Designing a minibinder against a PemK/MazF family toxin from Holdemania

The target was a type II toxin-antitoxin system toxin of the PemK/MazF family from Holdemania, or possibly one domain of it. The binder had 66 residues, with two helices joined by a long, acidic loop. All structures and changes in binding described here came from computational modelling of the interface, and none was measured.

Target sequence: MKNNLMLERPALNLSPIYSEDPSLKEQWGAYLSLKEEEFSALSVRQAHCHLVSEANWLNRKDARSCVQLGVKAKIGDICYIDFGQAYLNEAGFQHFGVILSFCNGKAFVVPMTSNPATYKMAYDPVECPNGRRHLMRIGLIEGMKKESVLFLNDCKYINTARIIDVKATIPENSALFRHIVNRVKECLML

Starting binder: GIDFSKMNIAELVTFINKLPIDNDVDMDPDDDDSEEGSWGSLSEEQLAELFQALSELAEKLKEYYR

Modelled complex:
């Protein structure tokens, strides 16, 4: 069983900035010790993804959009995105994603992967008709090096400051882009 | 080679982010990742640089939070 994080209640002064209260430094130390213990149980890959994500967050969390970070993104772009810490069965940390739309400054994205095991499980009407319907094979996109799969049930709005780089584009007027949108709509109506 | 100890957190993560992206790390717990499916397309030199940069990033993050 993992240890629970035990945070002490603030004593009598509820207003100060956390780091300015000397009585709370011990809480920070305890938190760091628990975090180190948690990291010791991660695989090397998991720990590295977490470290990279922490650095991305520190550098980007206060930006209003990717434009402030020198990144230009548009509908249909396949972007390298730091999704951050995720729960079980969520696409987390660094993944590619496809921008489907913008709404009030946020991008609606579909996470994707080139993992061969995930690709094998993905529904395809010819090659894998009993595959998982929340996964959509999109093949090899020009500019990408590997065939890709979309996590249709993990779509979300993001602050575009999470976008690290733009790698490729699925043109908005393409049949593939329309098919992706239709498959996302189907997932939402289930 | 590259002296990662002279880089700050932002420079380290920028370097790591520029490595070949077809090397997705899939953190989905339902997947049984193989080494071939994760970092298999990186050259030995790129793997060595990745590990050095990640090691230095870990040290810089530790110092940042102390």
């Amino acid at each position: 069983m993992k240890n629970n994080l035990m945070l002490e209640r603030p004593a009598l002064n509820l207003s100060p900035i956390y780091s300015e209260d000397p009585s709370l430094k011990e809480q920070w130390g305890a938190y760091l010790s628990l975090k180190e213990e948690e990291f010791s149980a991660l695989s090397v890959r998991q720990a590295h993804c977490h470290l990279v994500s922490e650095a991305n967050w520190l550098n980007r969390k206060d930006a209003r959009s990717c434009v402030q970070l020198g990144v230009k993104a548009k509908i249909g772009d396949i972007c390298y995105i730091d999704f951050g810490q995720a729960y079980l069965n969520e696409a987390g940390f660094q993944h590619f994603g496809v921008i489907l739309s913008f709404c009030n400054g946020k991008a609606f994205v579909v996470p994707m992967t080139s993992n061969p095991a995930t690709y094998k499980m993905a529904y395809d009407p010819v090659e894998c008709p009993n595959g998982r319907r929340h996964l959509m094979r999109i093949g090899l996109i020009e500019g990408m090096k590997k065939e890709s799969v979309l996590f249709l049930n993990d779509c979300k709005y993001i602050n575009t400051a999470r976008i690290i780089d733009v790698k490729a584009t699925i043109p908005e007027n393409s049949a593939l882009f329309r098919h992706i949108v239709n498959r996302v709509k189907e997932c939402l109506m289930l | 080679g590259i002296d990662f100890s002279k880089m700050n957190i932002a420079e380290l993560v920028t370097f790591i982010n520029k490595l070949p992206i077809d090397n997705d790390v899939d953190m989905d717990p339902d997947d049984d990742d193989s080494e071939e499916g994760s970092w298999g397309s990186l050259s030995e030199e790129q793997l060595a640089e990745l590990f050095q940069a990640l090691s230095e990033l870990a040290e810089k993050l530790k110092e940042y939070y102390r």

The site comprised a helical face of the target, including His48, Leu51, Val52, Ala55 and Leu58, and the neighbouring strands and loops around Phe96 and Ser114. In the starting design, the binder's helices laid mostly hydrophobic side chains against the helical face, while its loop reached the neighbouring surface. Each candidate was made from the best design so far, called the template, and compared with it.

Candidate 1. The E35D variant showed essentially unchanged predicted binding. Glu35, in the binder's loop, only grazed target Arg45, as did the shorter aspartate. Keeping the charge at so marginal a contact apparently mattered little, and the starting design remained the template.

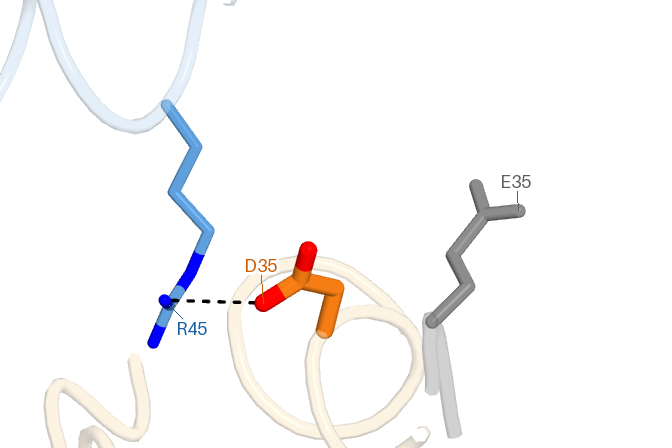
E35D beside target Arg45, with the old side chain in gray, the new one in orange and target residues in blue. Dashes in these pictures mark polar contacts in a single prediction; the description keeps to bonds found in a majority of the models.

Candidate 2. In terms of predicted binding, M27F was an improvement over the template. Met27, in the loop, had merely brushed target Gly92 and His95, whereas phenylalanine packed against target Ala91, His95 and Phe151. A flat, rigid ring probably suited this partly aromatic surface better than a flexible chain did. This candidate became the template.

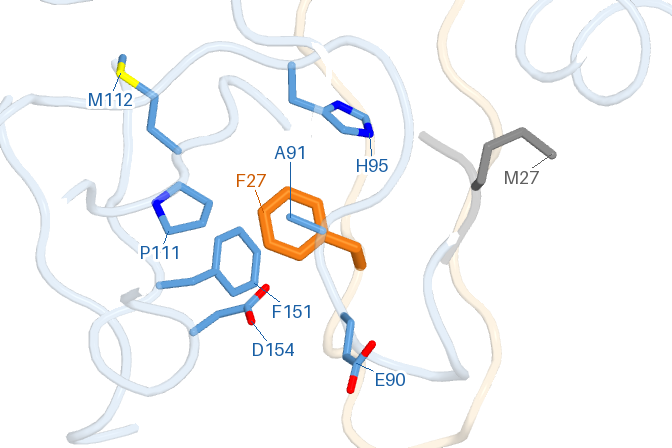
M27F among target Ala91, His95 and Phe151, with the old binder superimposed on the new pose.

Candidate 3. Carrying A10L, E36N and W39F, the binder was impaired in predicted binding. Ala10 in the first helix and Glu36 in the loop had lain at the fringes of target Asn59 and Arg45, respectively, while loop residue Trp39 had packed on target Arg45 and His48. The smaller ring may have weakened that packing, but the variant could not be placed reliably and the effects were inseparable. The template was retained.

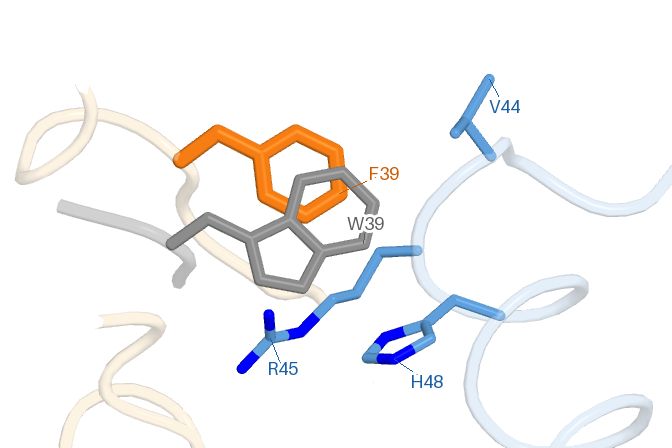
W39F near target Val44, Arg45 and His48.

Candidate 4. When D30F was made, modelled recognition of the target deteriorated. Asp30, in the loop, had formed a salt bridge with target Arg132, against which the phenylalanine simply packed. Nonpolar contact was apparently a poor exchange for the charge pair, and the aspartate was kept.

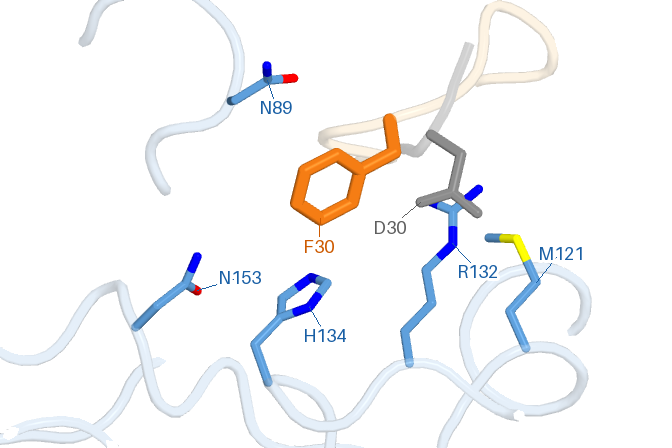
D30F with target Arg132, Met121 and His134.

Candidate 5. Given D24E, D26E and F51Y, the binder was expected to bind the target worse. In the template's loop, both aspartates made only glancing contact around target Thr113 and Asn115. Glu24 packed on target Phe96 and hydrogen-bonded to its backbone, while its own backbone bonded to target Arg45. Glu26 packed on and hydrogen-bonded to target Asn115, and binder Asp22 gained a salt bridge with target Lys145. In the second helix, Tyr51 rested on target His48 as phenylalanine had. These contacts did not explain the decline, and the template stood.

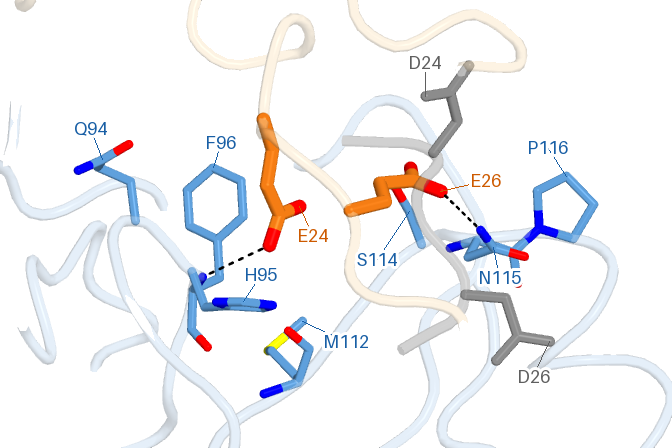
D24E and D26E near target Phe96, Ser114 and Asn115, with the old binder superimposed on the new pose.

Candidate 6. With D24E, W39F and Y64H, predicted binding went down sharply. Besides lengthening Asp24 and shrinking Trp39 in the loop, this set replaced the second-helix tyrosine that packed on target Leu58. The smaller, more polar histidine may have covered that leucine poorly, although no dependable pose emerged to show it. Nothing was carried forward.

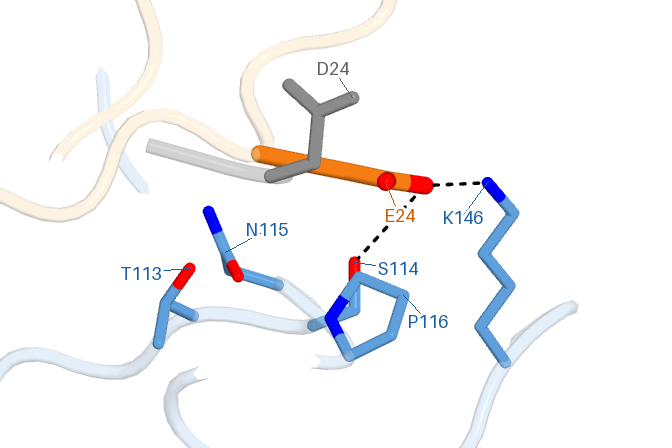
D24E near target Thr113, Ser114, Asn115 and Lys146.

Candidate 7. The variant with I9A, I16M and D26S showed greatly reduced predicted binding. In the first helix, Ile9 had packed on target Ala55 and Ile16 on target Val52, while loop residue Asp26 had scarcely reached the target. Trading branched side chains for a methyl group and a flexible chain plausibly loosened the helix's fit, but the pose was too uncertain to assign a cause. The template was unchanged.

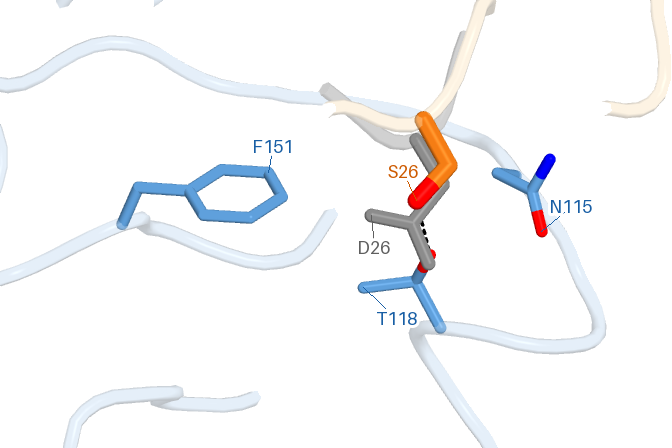
D26S near target Asn115, Thr118 and Phe151.

Candidate 8. In terms of predicted binding, S38A with L61Q was a large step backward from the template. Ser38, in the loop, had only skimmed target Arg45, but Leu61, in the second helix, had packed on target Leu51 and Glu54. A polar amide against a leucine seemed the likelier liability, though it was not tested alone and the variant had no trustworthy pose. Both substitutions were discarded.

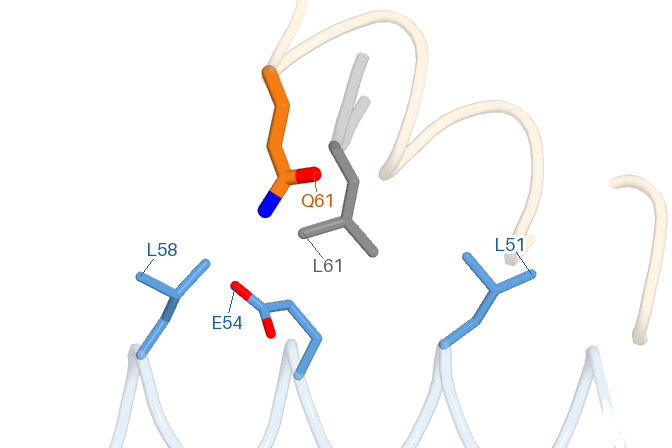
L61Q near target Leu51, Glu54 and Leu58, with the variant superimposed on the earlier design's pose.

Candidate 9. Carrying I9F, D24E and P29I, the binder was weaker than the template in predicted binding. Phenylalanine brought a bulky ring to the position facing target Ala55. In the loop, Asp24 was again lengthened, and Pro29, which lightly touched target Asn89, gave way to a residue that restrains the backbone less. Without a reliable pose the cause remained open, and the template was kept.

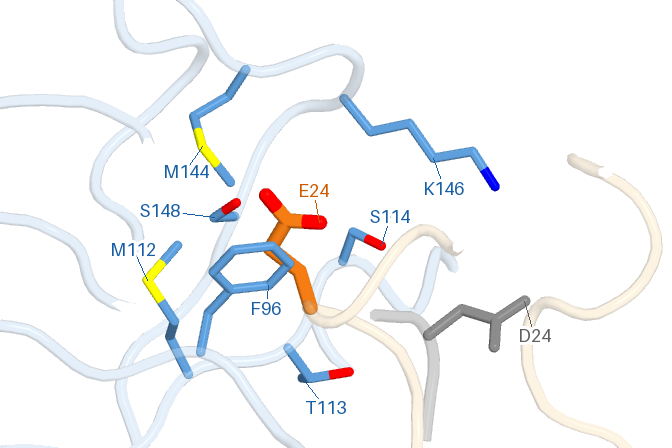
D24E near target Phe96, Ser114 and Lys146, with the variant superimposed on the earlier design's pose.

Candidate 10. When D24E and W39F were made together, modelled recognition of the target declined. The pose was again uncertain, so the fate of the ring's packing on target Arg45 and His48 was unknown. Candidate 6 differed only by Y64H and had fared worse still, which suggested that Tyr64 made a contribution of its own. Neither loop substitution was adopted.

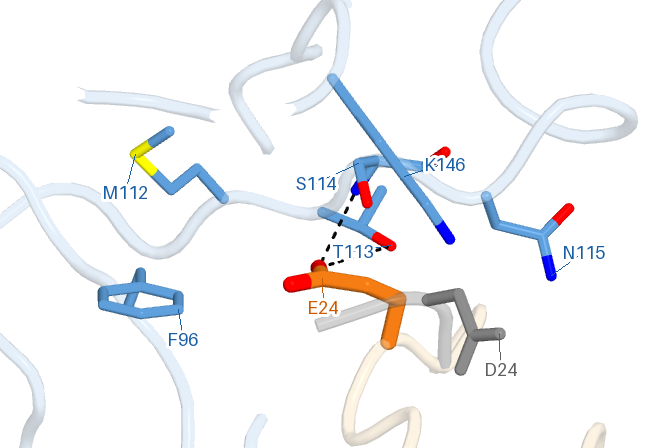
D24E near target Phe96, Thr113, Ser114 and Lys146.

Candidate 11. Given D24E and F27Y, the binder was expected to bind less well. Glu24, like the aspartate, made only slight contact around target Ser114. Tyr27 lost the phenylalanine's packing on target Ala91, His95 and Phe151, and merely brushed target Asn89 and Thr118. Its hydroxyl may have been hard to accommodate, although D24E could also have contributed. The template stood.

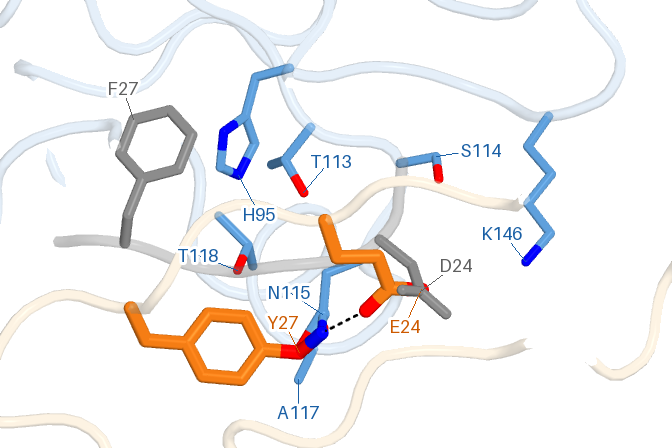
F27Y and D24E near target His95, Ser114, Asn115 and Thr118.

Candidate 12. With P29F, D30S and L57G, predicted binding fell steeply. The loop lost its proline and the charge that paired with target Arg132. The second helix lost a leucine that packed on target Leu51 and Ala55, receiving a glycine, which lacks a side chain and tends to destabilize helices. Any of these could have mattered, and the model gave no convincing pose. The candidate was set aside.

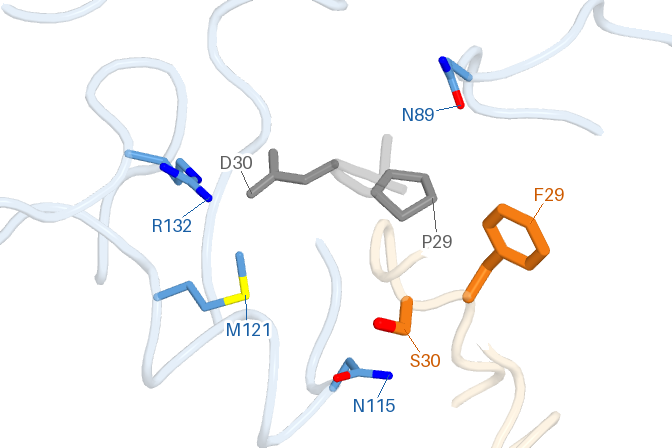
P29F and D30S near target Asn89, Met121 and Arg132, with the variant superimposed on the earlier design's pose.

Candidate 13. The variant with I9Y, F27D and F51I showed much poorer predicted binding. It enlarged the side chain facing target Ala55, put a charge where Phe27 had packed on target Ala91, His95 and Phe151, and removed the ring resting on target His48. Disruption of nonpolar packing was a reasonable inference, but no pose was reliable enough to confirm it. The template was retained.

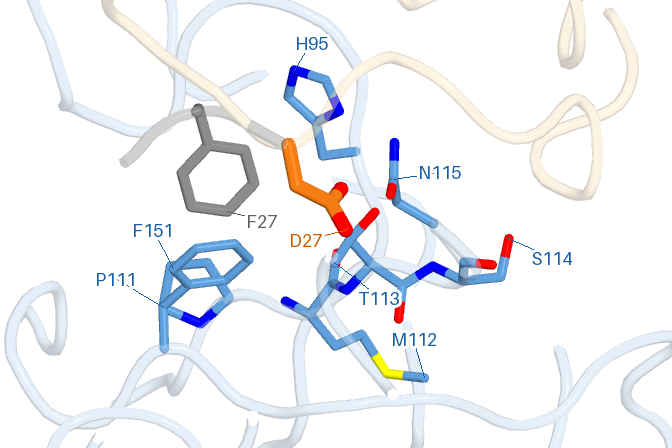
F27D near target His95, Met112 and Phe151, with the variant superimposed on the earlier design's pose.

Candidate 14. In terms of predicted binding, the combination of A10L, P20A and E56Q was a large improvement over the template. In the first helix, Leu10 packed on target Asn59, which alanine had hardly reached, and Ala20 packed on target Tyr80, whereas proline had made no lasting contact. Position 56, in the second helix, had no persistent target contact before or after. The pose shifted: the backbones of binder Ile21 and Asp22 hydrogen-bonded to target Lys167 and Lys145, respectively, Asp24 packed on target Met144, and Phe27 left target His95. Removing proline may have let the end of the helix settle differently, but no substitution could be credited alone, and A10L had also been in the unsuccessful candidate 3. This became the template.

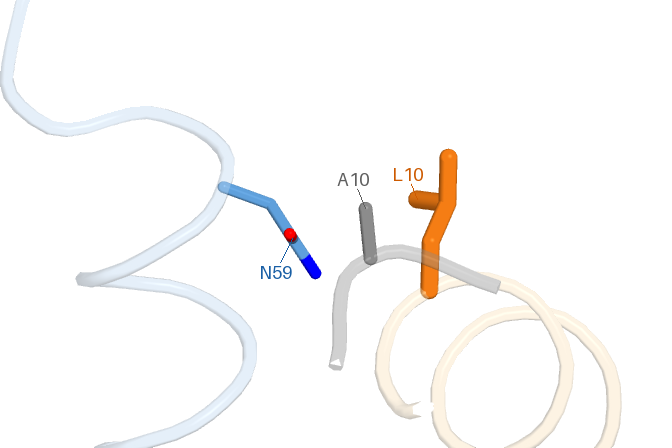
A10L beside target Asn59.

Candidate 15. Carrying L10A, D32E and L54F, the binder was impaired in predicted binding. Returning to alanine gave up the packing on target Asn59, and binder Asp24 no longer packed on target Met144. Glu32, in the loop, preserved a backbone hydrogen bond to target Arg45, while Phe54, in the second helix, packed on target Leu51 as well as His48. The result was consistent with a useful role for Leu10 without isolating it, and the template was kept.

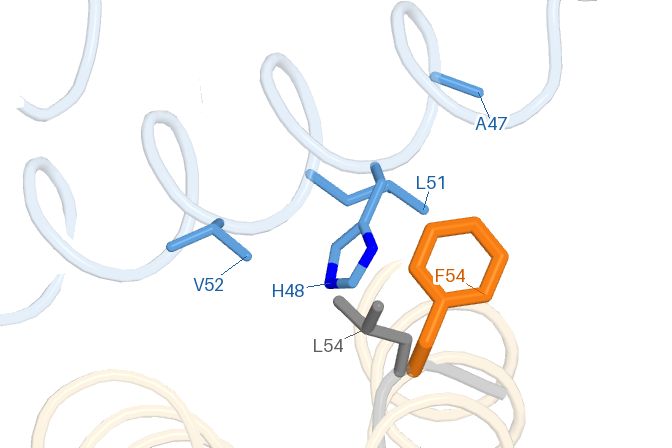
L54F among target Ala47, His48, Leu51 and Val52.

Candidate 16. When D26E and E36N were made, modelled recognition of the target improved. Loop residue Asp26 already packed on target His95 and Thr113 and hydrogen-bonded to the latter. Glutamate kept these contacts and added hydrogen bonds to the side chain and backbone of target Ser114, while binder Asp24 lost its backbone bond to that serine. Position 36 remained at the edge of target Pro116. The longer reach of Glu26 was a plausible explanation, but both substitutions had appeared in poorer candidates (3 and 5), so any benefit probably depended on the pose and accompanying residues. This became the template.

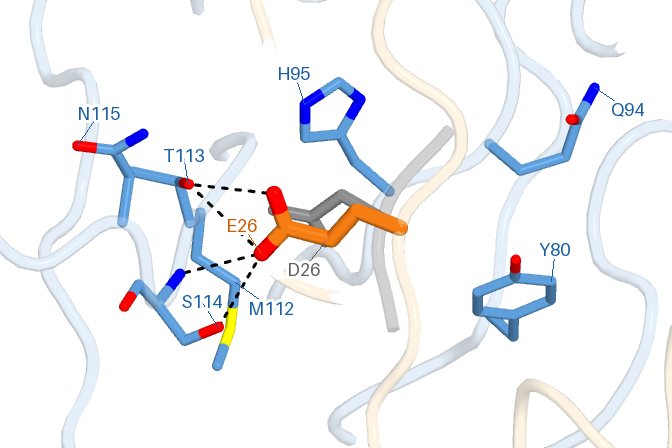
D26E among target His95, Thr113 and Ser114.

Candidate 17. Given I21A and E26G, the binder was expected to bind far worse. At the end of the first helix, Ala21 kept the packing on target Tyr80 and the backbone bond to target Lys167, but no longer packed on that lysine. Gly26 lost the glutamate's hydrogen bonds and packing, only grazing target Tyr80 and Gln94. Binder Asp22 lost its backbone bond to target Lys167 and approached the like charge of target Asp165. Binder Ser41 also parted from target Lys146, and Leu57 from target Val52. The two truncations apparently unsettled a wide area, and neither was kept.

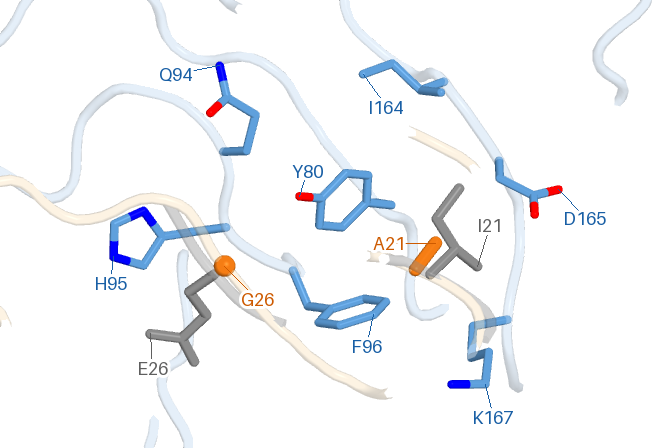
I21A and E26G near target Tyr80, Gln94, His95 and Lys167.

Candidate 18. With L57E, predicted binding went down sharply. Leu57, in the second helix, had packed on target Leu51, Val52 and Ala55, whereas glutamate made no sustained contact. Binder Ile21 and Asp22 lost packing and a backbone bond, respectively, with target Lys167, and Glu26 lost its bond to target Thr113. New contacts from the binder's loop to target Arg45 and Thr113 did not compensate. This hydrophobic patch appeared to need a nonpolar side chain, in keeping with the result for the L57G-containing candidate 12. The template was retained.

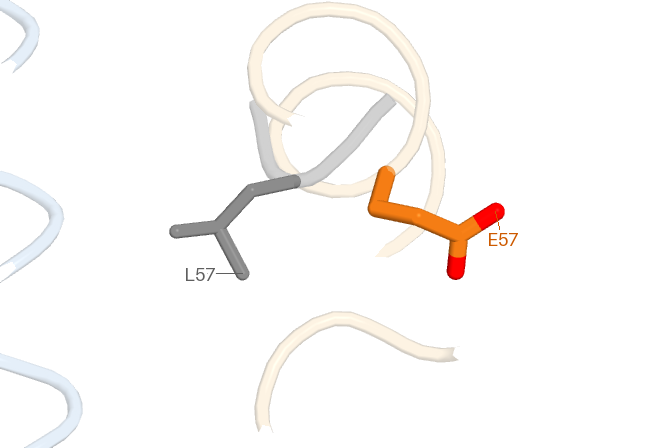
L57E, with the old binder superimposed on the new pose and no target residue near enough to be drawn.

The best design overall was candidate 16, which carried A10L, P20A, D26E, M27F, E36N and E56Q. Its predicted binding was far better than that of the starting design, and its interface was modelled with confidence.

Final binder: GIDFSKMNILELVTFINKLAIDNDVEFDPDDDDSENGSWGSLSEEQLAELFQALSQLAEKLKEYYR

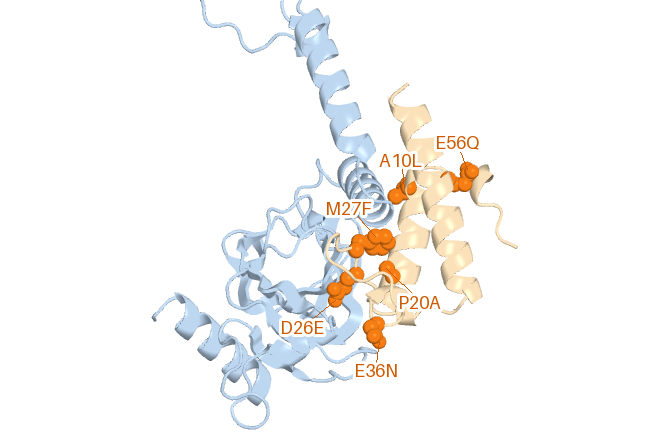
The final complex, with the target in pale blue, the binder in pale orange and the side chains that differ from the start as orange spheres.

The predictions favored nonpolar coverage of the target's helical face. Binder Ile9, Val13, Ile16, Leu57, Ala58 and Leu61 covered target Leu51, Val52 and Ala55, with the clearest single-substitution evidence at Leu57. Binder Trp39, Phe51 and Leu54 packed on target His48, Leu10 on Asn59, and Tyr64 and Tyr65 on Leu58. In the loop, position 27 favored phenylalanine, which in the final pose packed on target His48, Cys49, Val52 and Gln94 and formed a backbone hydrogen bond with Gln94.

Beside this face, the predictions favored Ala20 and Ile21 against target Tyr80, together with acidic side chains of suitable reach. Binder Glu26 hydrogen-bonded to target Thr113 and Ser114. Asp24 bonded to the backbone of target Lys145 and Lys146 and paired with Lys167, while Asp33 paired with target Arg45.

The predictions argued against a charge at binder position 57 and, in the earlier pose, against phenylalanine in place of Asp30. Shrinking the side chains at 21 and 26 together was also disfavored, as were combinations that made the helices' hydrophobic contacts smaller or more polar. Every candidate containing D24E or W39F fared worse, so aspartate and tryptophan were the safer choices there, although neither substitution was tested alone.